Notes on a minibinder against a PsbP C-terminal domain-containing protein

The target is the PsbP C-terminal domain-containing protein from an unclassified Elusimicrobiota bacterium; the sequence used may be one domain of it.

Target sequence: MTASSACAGNTPAPGDRKVHREGKYFEAVLPEGWTVIPAGGYGLSPAEKKVYGVELAGPDAGARISAHYFAPGNLVDKTPEKYIRVHSIPEGAAPAAVPALPKAQDGKAGGRKAALFVNITHERGADRTIGGGAEVWEGFAVIPLKKGYYALRYSAPAGKYAEHLPVFEAFIASFKPLLK

Starting binder, the first reference: EESLLEFFMKILKDLAKSEGVPEAYVALRIIKILREELEELGSSIDKKLIKKMLEAIQEYEDKIEEKIE

A model of the two together, with the target as the first chain:
């Protein structure tokens, strides 16, 4: 009642929910029209796996944006190099036949030095064959720190990747690392 | 009892060999898929087992890193 009477006009998005703050690790502006997915993963809390962040579901099925801080000793990928390696291997092709995609490039994210790259993967097909499902494109920005690293990730079906890429680029531009 | 890691490593190695491709390349792709499956099943599986499986994946990833360099 009080909140609805105070908000008489069309507010495009909740002002207080536009900026996501992840503890002492980072801030980022949540894209309009994207939905925060509850924290989780593996049935473990962020502290149990030492991976802290937010994941967003886009308006299209399979469109995802996320930002995570990977602390030292985390249960997923302990170093940014391992993270980049795992996420740089395209599915469904032998190394000699890998398409000519840009290699990881030095760049910036959140005003910090970052590795930028794109990868091609696939959804798991109904027959569980590797590379048997729909093609998915992923874009990454990885920011190494003295302790841990940040990973910003966007994935979408191949036909939708370009459509939402500007949203990911704006998300990266809004990203504010709070650790040094 | 502490053979879960050894069992997991053997399964990954056997799968890579059965694909007829370099173990390191297939292993990295399989690691990503296994983590996706674990994320989907996470709350349905005992936390101690999930932690052991994640640790085993990282140890195998370390071994693959040595071969890829």
């Amino acid at each position: 009642m009080t909140a609805s009477s105070a908000c008489a006009g069309n507010t495009p998005a909740p002002g207080d929910r536009k900026v996501h703050r992840e503890g002492k690790y980072f801030e980022a502006v949540l894209p309009e029209g994207w939905t925060v997915i509850p924290a989780g993963g593996y049935g473990l809390s962020p502290a149990e796996k030492k991976v802290y962040g937010v994941e967003l579901a886009g308006p299209d099925a399979g469109a995802r944006i996320s930002a995570h801080y990977f602390a030292p000793g985390n249960l997923v990928d302990k170093t940014p190099e391992k993270y980049i390696r795992v996420h740089s291997i395209p599915e469904g092709a032998a190394p000699a036949a890998v398409p000519a995609l840009p290699k990881a490039q030095d760049g910036k994210a959140g005003g910090r030095k970052a590795a930028l790259f794109v990868n091609i993967t696939h959804e798991r097909g109904a027959d569980r064959t590797i590379g048997g499902g729909a093609e998915v494109w992923e874009g990454f920005a990885v920011i190494p720190l003295k302790k841990g690293y940040y990973a910003l990730r966007y994935s979408a079906p191949a036909g939708k990747y370009a459509e939402h890429l500007p949203v990911f680029e704006a998300f990266i531009a809004s990203f504010k690392p709070l650790l040094k | 009892e502490e053979s879960l890691l050894e069992f997991f490593m053997k399964i990954l190695k056997d799968l890579a060999k059965s694909e007829g491709v370099p173990e390191a390349y297939v292993a990295l792709r399989i690691i990503k898929i296994l983590r996706e499956e674990l994320e989907e099943l996470g709350s349905s599986i005992d936390k101690k087992l999930i932690k052991k499986m994640l640790e085993a994946i990282q140890e195998y990833e370390d071994k693959i890193e040595e071969k890829i360099e």

No measured affinities stand behind these notes: the structures and the binding outcomes alike are computed predictions.

The first round makes one edit, Arg29→Lys, in the binder's second helix. In the reference, Arg29 lies against the target's Ile89 and Glu91. I'd call Arg29→Lys neutral for binding the target, as predicted, so the reference stays as it is. Lys29 keeps the contact with Ile89 but loses the one with Glu91. Both side chains are long and positively charged, which probably explains why so little changes.

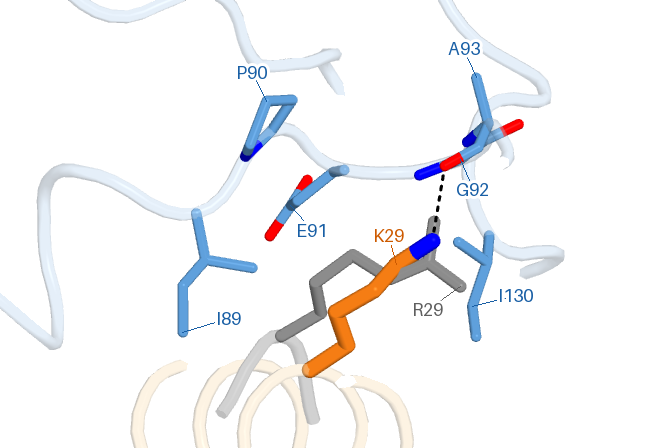
Close-up of Arg29→Lys, with the old side chain gray, the new one orange and target residues, including Ile89 and Glu91, blue. The close-ups each come from a single predicted structure, whose polar contacts are dashed; a bond that most other predictions lack is treated as absent in the text.

The next round pairs Lys47→Glu with Leu54→Glu, both in the third helix. Lys47 forms a salt bridge with the target's Glu48 and rests on Leu44, while Leu54 sits against Tyr42 and Leu75. Entry note: the Lys47→Glu, Leu54→Glu variant is predicted to bind the target far less tightly than the reference, which is kept. The model does not settle on a reliable placement, so there are no new contacts to read. A likely reason is charge: Glu47 would face Glu48, and Glu54 would bring a charge to a largely nonpolar contact. The pair cannot show which edit costs more.

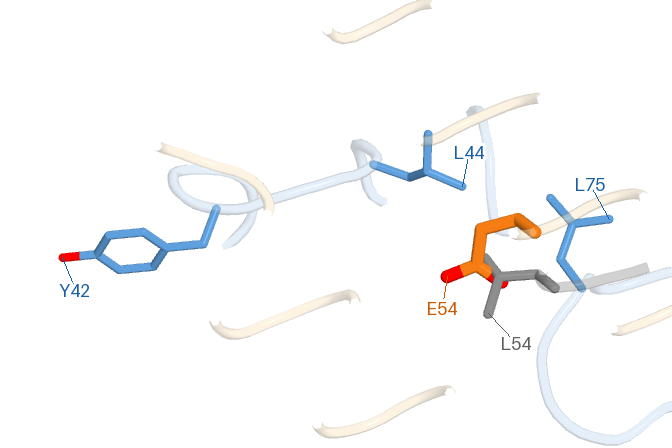
Close-up of Leu54→Glu, with the target's Tyr42, Leu44 and Leu75.

Now Arg35→Thr in helix 2 is combined with Glu65→Arg in helix 3. Arg35 does several jobs: it touches Tyr42 and Val76, hydrogen-bonds to the backbone of Val76 and forms a salt bridge with Asp77. Glu65 only just reaches the target's Lys82 and Arg85. Substitution set Arg35→Thr with Glu65→Arg; predicted standing against the reference: far below it. The reference is unchanged. Again no dependable placement emerges. Both edits probably work against the local charges, since Thr35 cannot pair with Asp77 and Arg65 would add positive charge near Lys82 and Arg85. Their separate effects remain unknown.

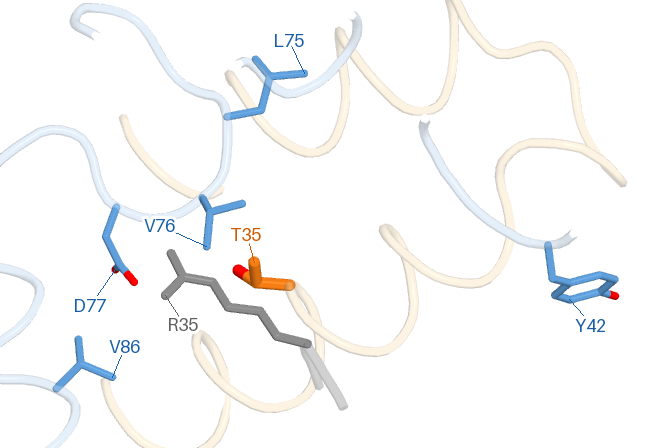
Close-up of Arg35→Thr, with target residues including Tyr42, Val76 and Asp77.

The following round edits Tyr25→Trp, in helix 2. Tyr25 rests on the target's Ile89 and Pro95 and hydrogen-bonds to the backbone of Ala93. I'd call Tyr25→Trp a winner for binding the target, by prediction, and it becomes part of the new reference. Trp25 stays on Ile89 and moves from Pro95 to Pro90, giving up the hydrogen bond. The larger aromatic side chain probably suits this nonpolar patch well enough to outweigh that loss.

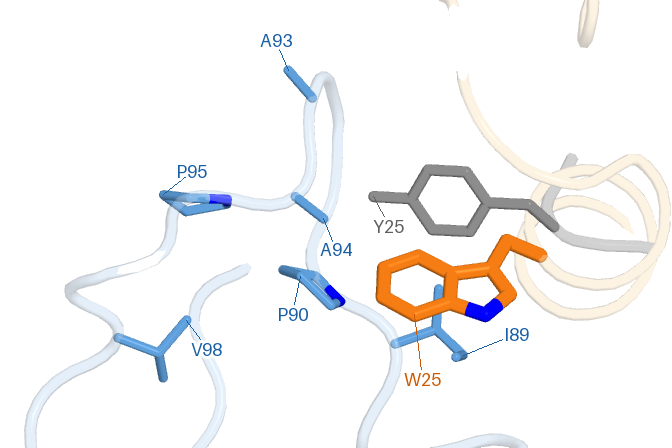
Close-up of Tyr25→Trp, with target residues including Ile89, Pro90 and Pro95.

On this Trp25 reference, Ile33→Val and Glu37→Arg are made together in helix 2. Ile33 touches the target's Ile130, and Glu37 forms a salt bridge with Arg124. Entry note: the Ile33→Val, Glu37→Arg variant is predicted to bind the target about as tightly as the reference, which stays in place. Val33 is left with only a marginal approach to Arg124, and Arg37 now lies against Arg128, positive beside positive. Those contacts look poorer, and they do not explain why the ranking holds.

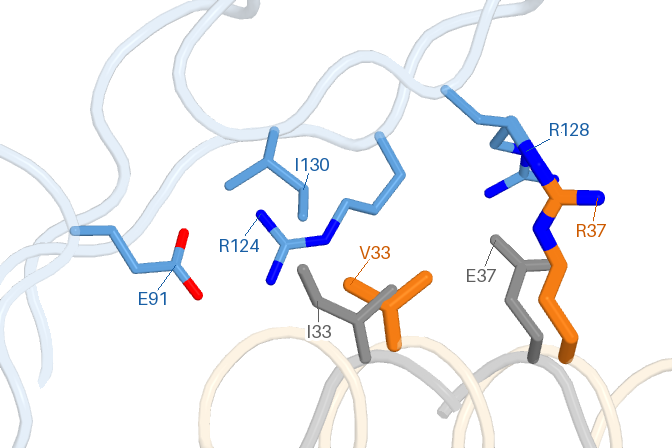
Close-up of Glu37→Arg and Ile33→Val, with the target's Glu91, Arg124, Arg128 and Ile130.

The next pair is Arg35→Met in helix 2 and Ile50→Lys in helix 3. Arg35 holds Val76 and Asp77 as before, and Ile50 sits against the target's Tyr42 and Leu44. Substitution set Arg35→Met with Ile50→Lys; predicted standing against the reference: it underperforms. The reference is kept. Met35 touches Tyr42, and Lys50 hydrogen-bonds to the backbone of that same residue. Met35 has no charge to offer Asp77, so the lost salt bridge may contribute, though the two edits cannot be separated.

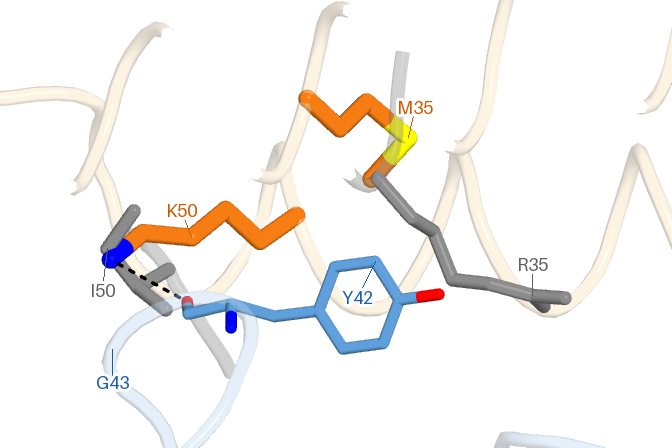
Close-up of Arg35→Met and Ile50→Lys near the target's Tyr42 and Gly43, with the old binder laid onto the new pose.

Position 35 returns with Arg35→His, alongside Gln58→Met in helix 3. Gln58 hydrogen-bonds to the backbone of the target's Asn74, Leu75 and Lys78, and also touches Leu75, Val76 and Lys78. I'd call Arg35→His with Gln58→Met a loser for binding the target, as modelled, and the reference does not move. His35 touches Val76 and hydrogen-bonds to Tyr42, but the salt bridge with Asp77 is gone. Met58 keeps contact with Leu75 and Lys78 but makes none of the backbone hydrogen bonds. Lost polar contacts are a plausible cause, with the blame unassigned between the edits.

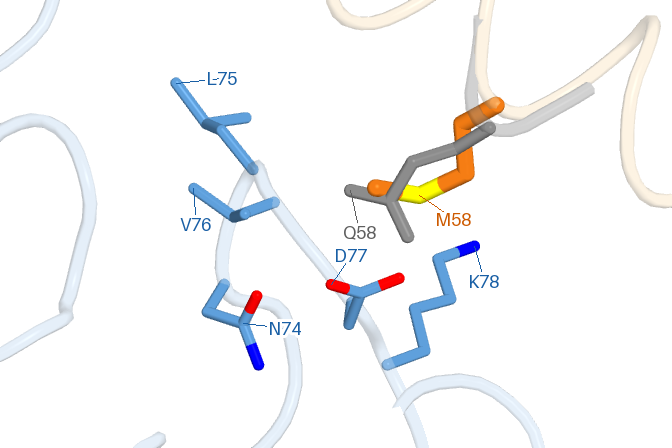
Close-up of Gln58→Met, with the target's Asn74, Leu75, Val76, Asp77 and Lys78.

Another pair follows: Lys32→Val in helix 2 and Gln58→Lys in helix 3. Lys32 touches the target's Val86 and forms a salt bridge with Glu138, although it also sits near the like-charged Arg153. Gln58 has the backbone hydrogen bonds just described. Entry note: the Lys32→Val, Gln58→Lys variant is predicted to bind the target far less tightly than the reference, which is retained. With no trustworthy placement, the new contacts are unknown. Charge may be part of it, since Val32 cannot pair with Glu138 and Lys58 would sit in a region that already holds the target's Lys78.

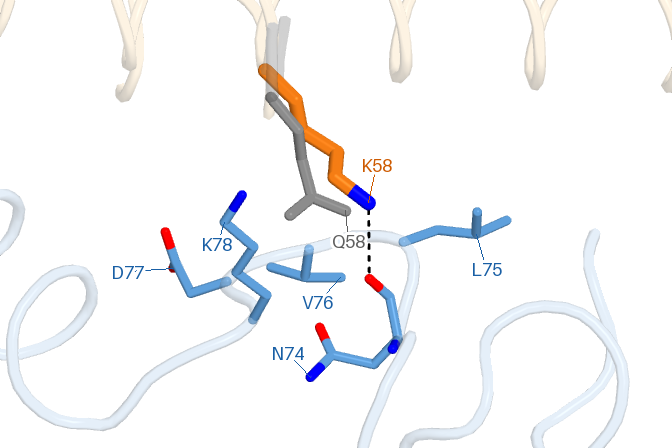
Close-up of Gln58→Lys, with the target's Asn74, Leu75, Val76, Asp77 and Lys78.

Leu54→Phe is now tried alone in helix 3, where Leu54 rests on the target's Tyr42 and Leu75. Substitution set Leu54→Phe; predicted standing against the reference: far below it. Leu54 therefore stays. Phe54 keeps Leu75 but exchanges Tyr42 for Leu44, while the binder's Leu38 and Ile50 both lose their own contacts with Tyr42. The bulkier ring probably disturbs the packing around that tyrosine, so being nonpolar is not enough here.

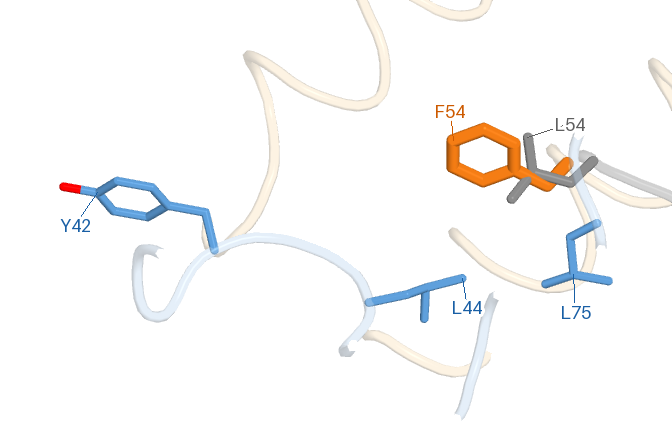
Close-up of Leu54→Phe, with the target's Tyr42, Leu44 and Leu75.

The same position appears again as Leu54→Ile, together with Leu28→Tyr in helix 2. Leu28 sits on the target's Arg85 and Ile89. I'd call Leu28→Tyr with Leu54→Ile a loser for binding the target, on the prediction, and neither edit is carried forward. Ile54 keeps both of Leu54's contacts. Tyr28 even gains some, touching Lys82, Val86 and Ile89 and hydrogen-bonding to Arg85. Elsewhere, though, Arg35 loses its salt bridge with Asp77 and Lys32 leaves Val86, which may offset the gains.

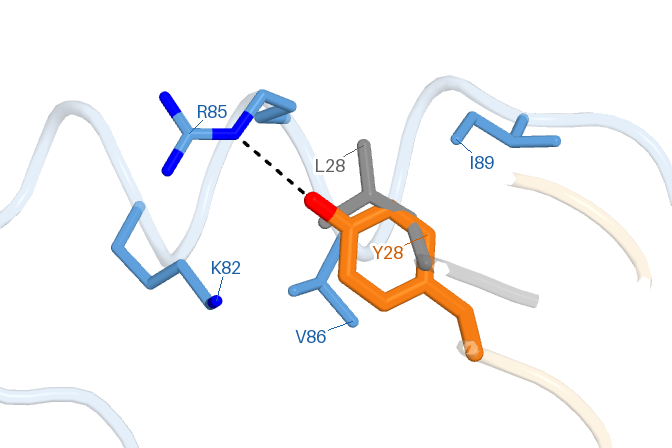
Close-up of Leu28→Tyr, with the target's Lys82, Arg85, Val86 and Ile89.

Arg35→Phe tests position 35 without a partner, again removing the side chain that holds Val76 and Asp77. Entry note: the Arg35→Phe variant is predicted to bind the target less tightly than the reference, so Arg35 remains. The binder shifts on the target, and Phe35 finds no lasting contact. Lys32 takes over a salt bridge with Asp77 and a hydrogen bond to the backbone of Val76, but Leu28 loses Arg85 and Ile89. An uncharged aromatic ring cannot pair with Asp77, which probably helps to dislodge the original arrangement.

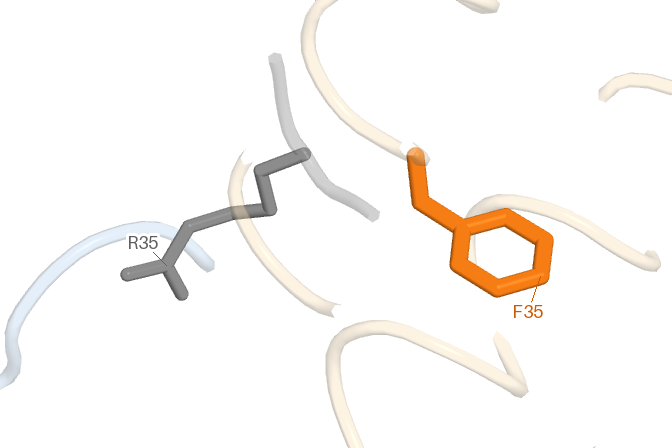
Close-up of Arg35→Phe, with the old binder laid onto the new pose and no target residue close enough to be drawn.

Two helix 3 edits come next, Lys47→His and Gln58→Asn. Lys47 rests on the target's Leu44 and pairs with Glu48; Gln58 reaches the backbone of Asn74, Leu75 and Lys78. Substitution set Lys47→His with Gln58→Asn; predicted standing against the reference: it matches. The reference is left alone. His47 still touches Leu44 and hydrogen-bonds to Glu48 and to the backbone of Gly43. Asn58 keeps only the hydrogen bond to the backbone of Leu75. Both replacements stay polar, which may be why the pair is tolerated.

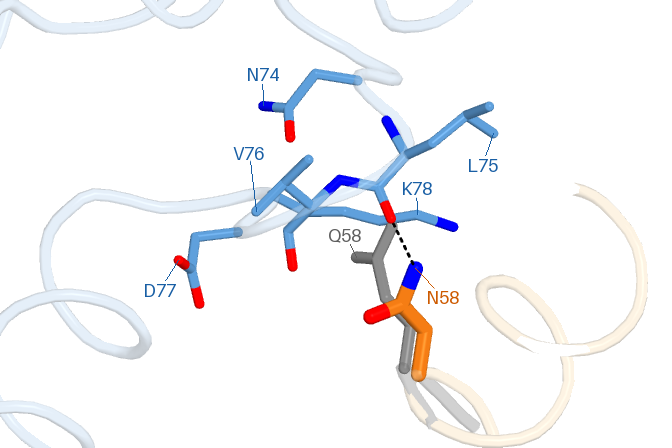
Close-up of Gln58→Asn, with the target's Asn74, Leu75, Val76, Asp77 and Lys78.

Arg29→Lys comes back, now beside Trp25 and joined by Glu69→Asp at the binder's C-terminal end. Arg29 touches the target's Glu91 and Ile130, while Glu69 has no lasting contact. I'd call Arg29→Lys with Glu69→Asp a clear winner for binding the target, with a large predicted gain, and both edits enter the new reference. Lys29 touches Ile89 and Glu91, Asp69 forms a salt bridge with Arg85, and Trp25 also reaches Arg85. The new pairing of opposite charges may help, but the two edits arrive together and neither can claim the gain.

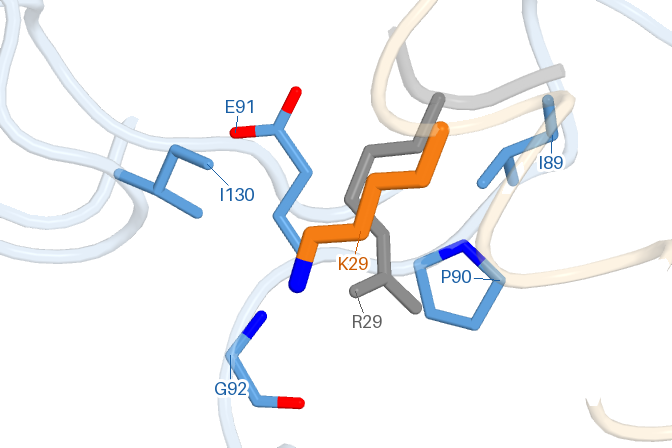
Close-up of Arg29→Lys, with target residues including Ile89, Glu91 and Ile130.

With those edits in place, Glu37→Asp shortens an acidic side chain in helix 2. Glu37 forms a salt bridge with the target's Arg128. Entry note: the Glu37→Asp variant is predicted to bind the target far less tightly than the reference, so Glu37 stays. Yet Asp37 is modelled in salt bridges with both Arg124 and Arg128. Trp25 loses Arg85, and Lys32 and Arg35 lose Val86, but the contacts alone do not account for so large a drop.

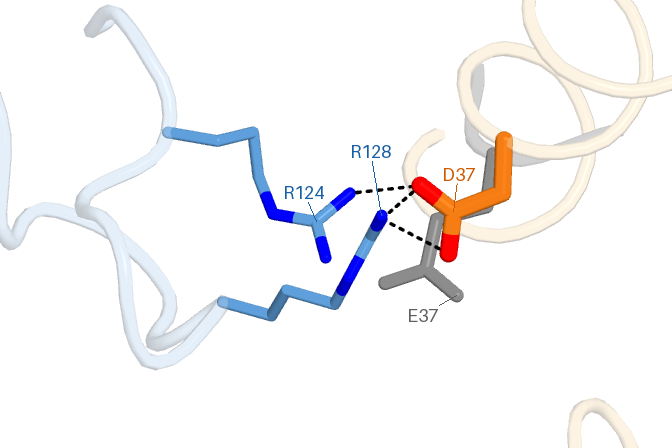
Close-up of Glu37→Asp, with the target's Arg124 and Arg128.

Next door, Glu36→Leu replaces a charged side chain with a nonpolar one. Glu36 forms a salt bridge with the target's Arg124, though it also lies near the like-charged Glu91. Substitution set Glu36→Leu; predicted standing against the reference: far below it. Glu36 is kept. Leu36 only grazes Arg124, and Lys32 loses Val86 as well. Losing the negative charge opposite an arginine is the likeliest reason.

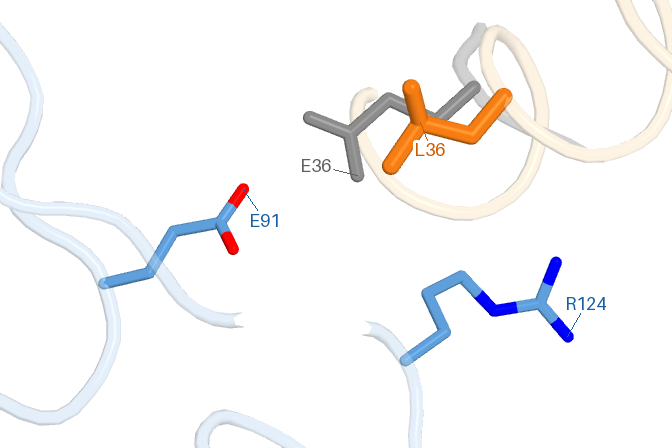
Close-up of Glu36→Leu, with the target's Glu91 and Arg124.

The overall best design therefore carries Tyr25→Trp, Arg29→Lys and Glu69→Asp, and is predicted to bind far better than the start.

Final binder: EESLLEFFMKILKDLAKSEGVPEAWVALKIIKILREELEELGSSIDKKLIKKMLEAIQEYEDKIEEKID

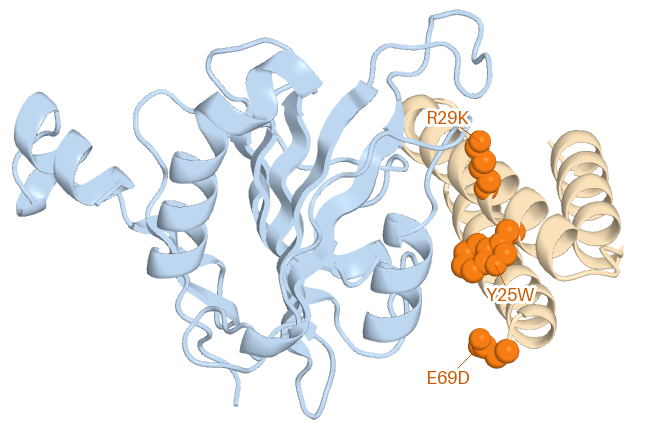
The whole final complex, with the target pale blue, the binder pale orange and the side chains that differ from the start shown as orange spheres.

What does this target want from a binder? The predictions favor a broad aromatic side chain at position 25, where Trp lies on the target's Ile89 and Arg85. Position 29 accepts Arg or Lys. Position 35 favors Arg, which serves both Val76 and Asp77: every replacement tried there ranks lower, although only Phe is tested alone. Position 36 favors Glu, facing Arg124. Position 37 is less clear, because Asp alone ranks far lower while Arg, paired with Val33, holds level; a simple charge rule does not cover both.

In helix 3, position 54 favors Leu against Tyr42 and Leu75. Phe is strongly disfavored, and the verdicts on Glu and Ile are blurred by their partner edits. Position 47 suits a side chain that can pair with Glu48, such as Lys or possibly His, and an acid there looks risky. Position 58 favors a polar, uncharged side chain that reaches the target's backbone near Leu75; Gln does this, and Asn appears tolerable. Toward the end of the binder, acids at 61, 62, 65 and 69 face the target's Lys82 and Arg85, a sensible match of charges, though no edit tests any of them alone. The main things to avoid are uncharged replacements at 35 or 36 and extra bulk at 54.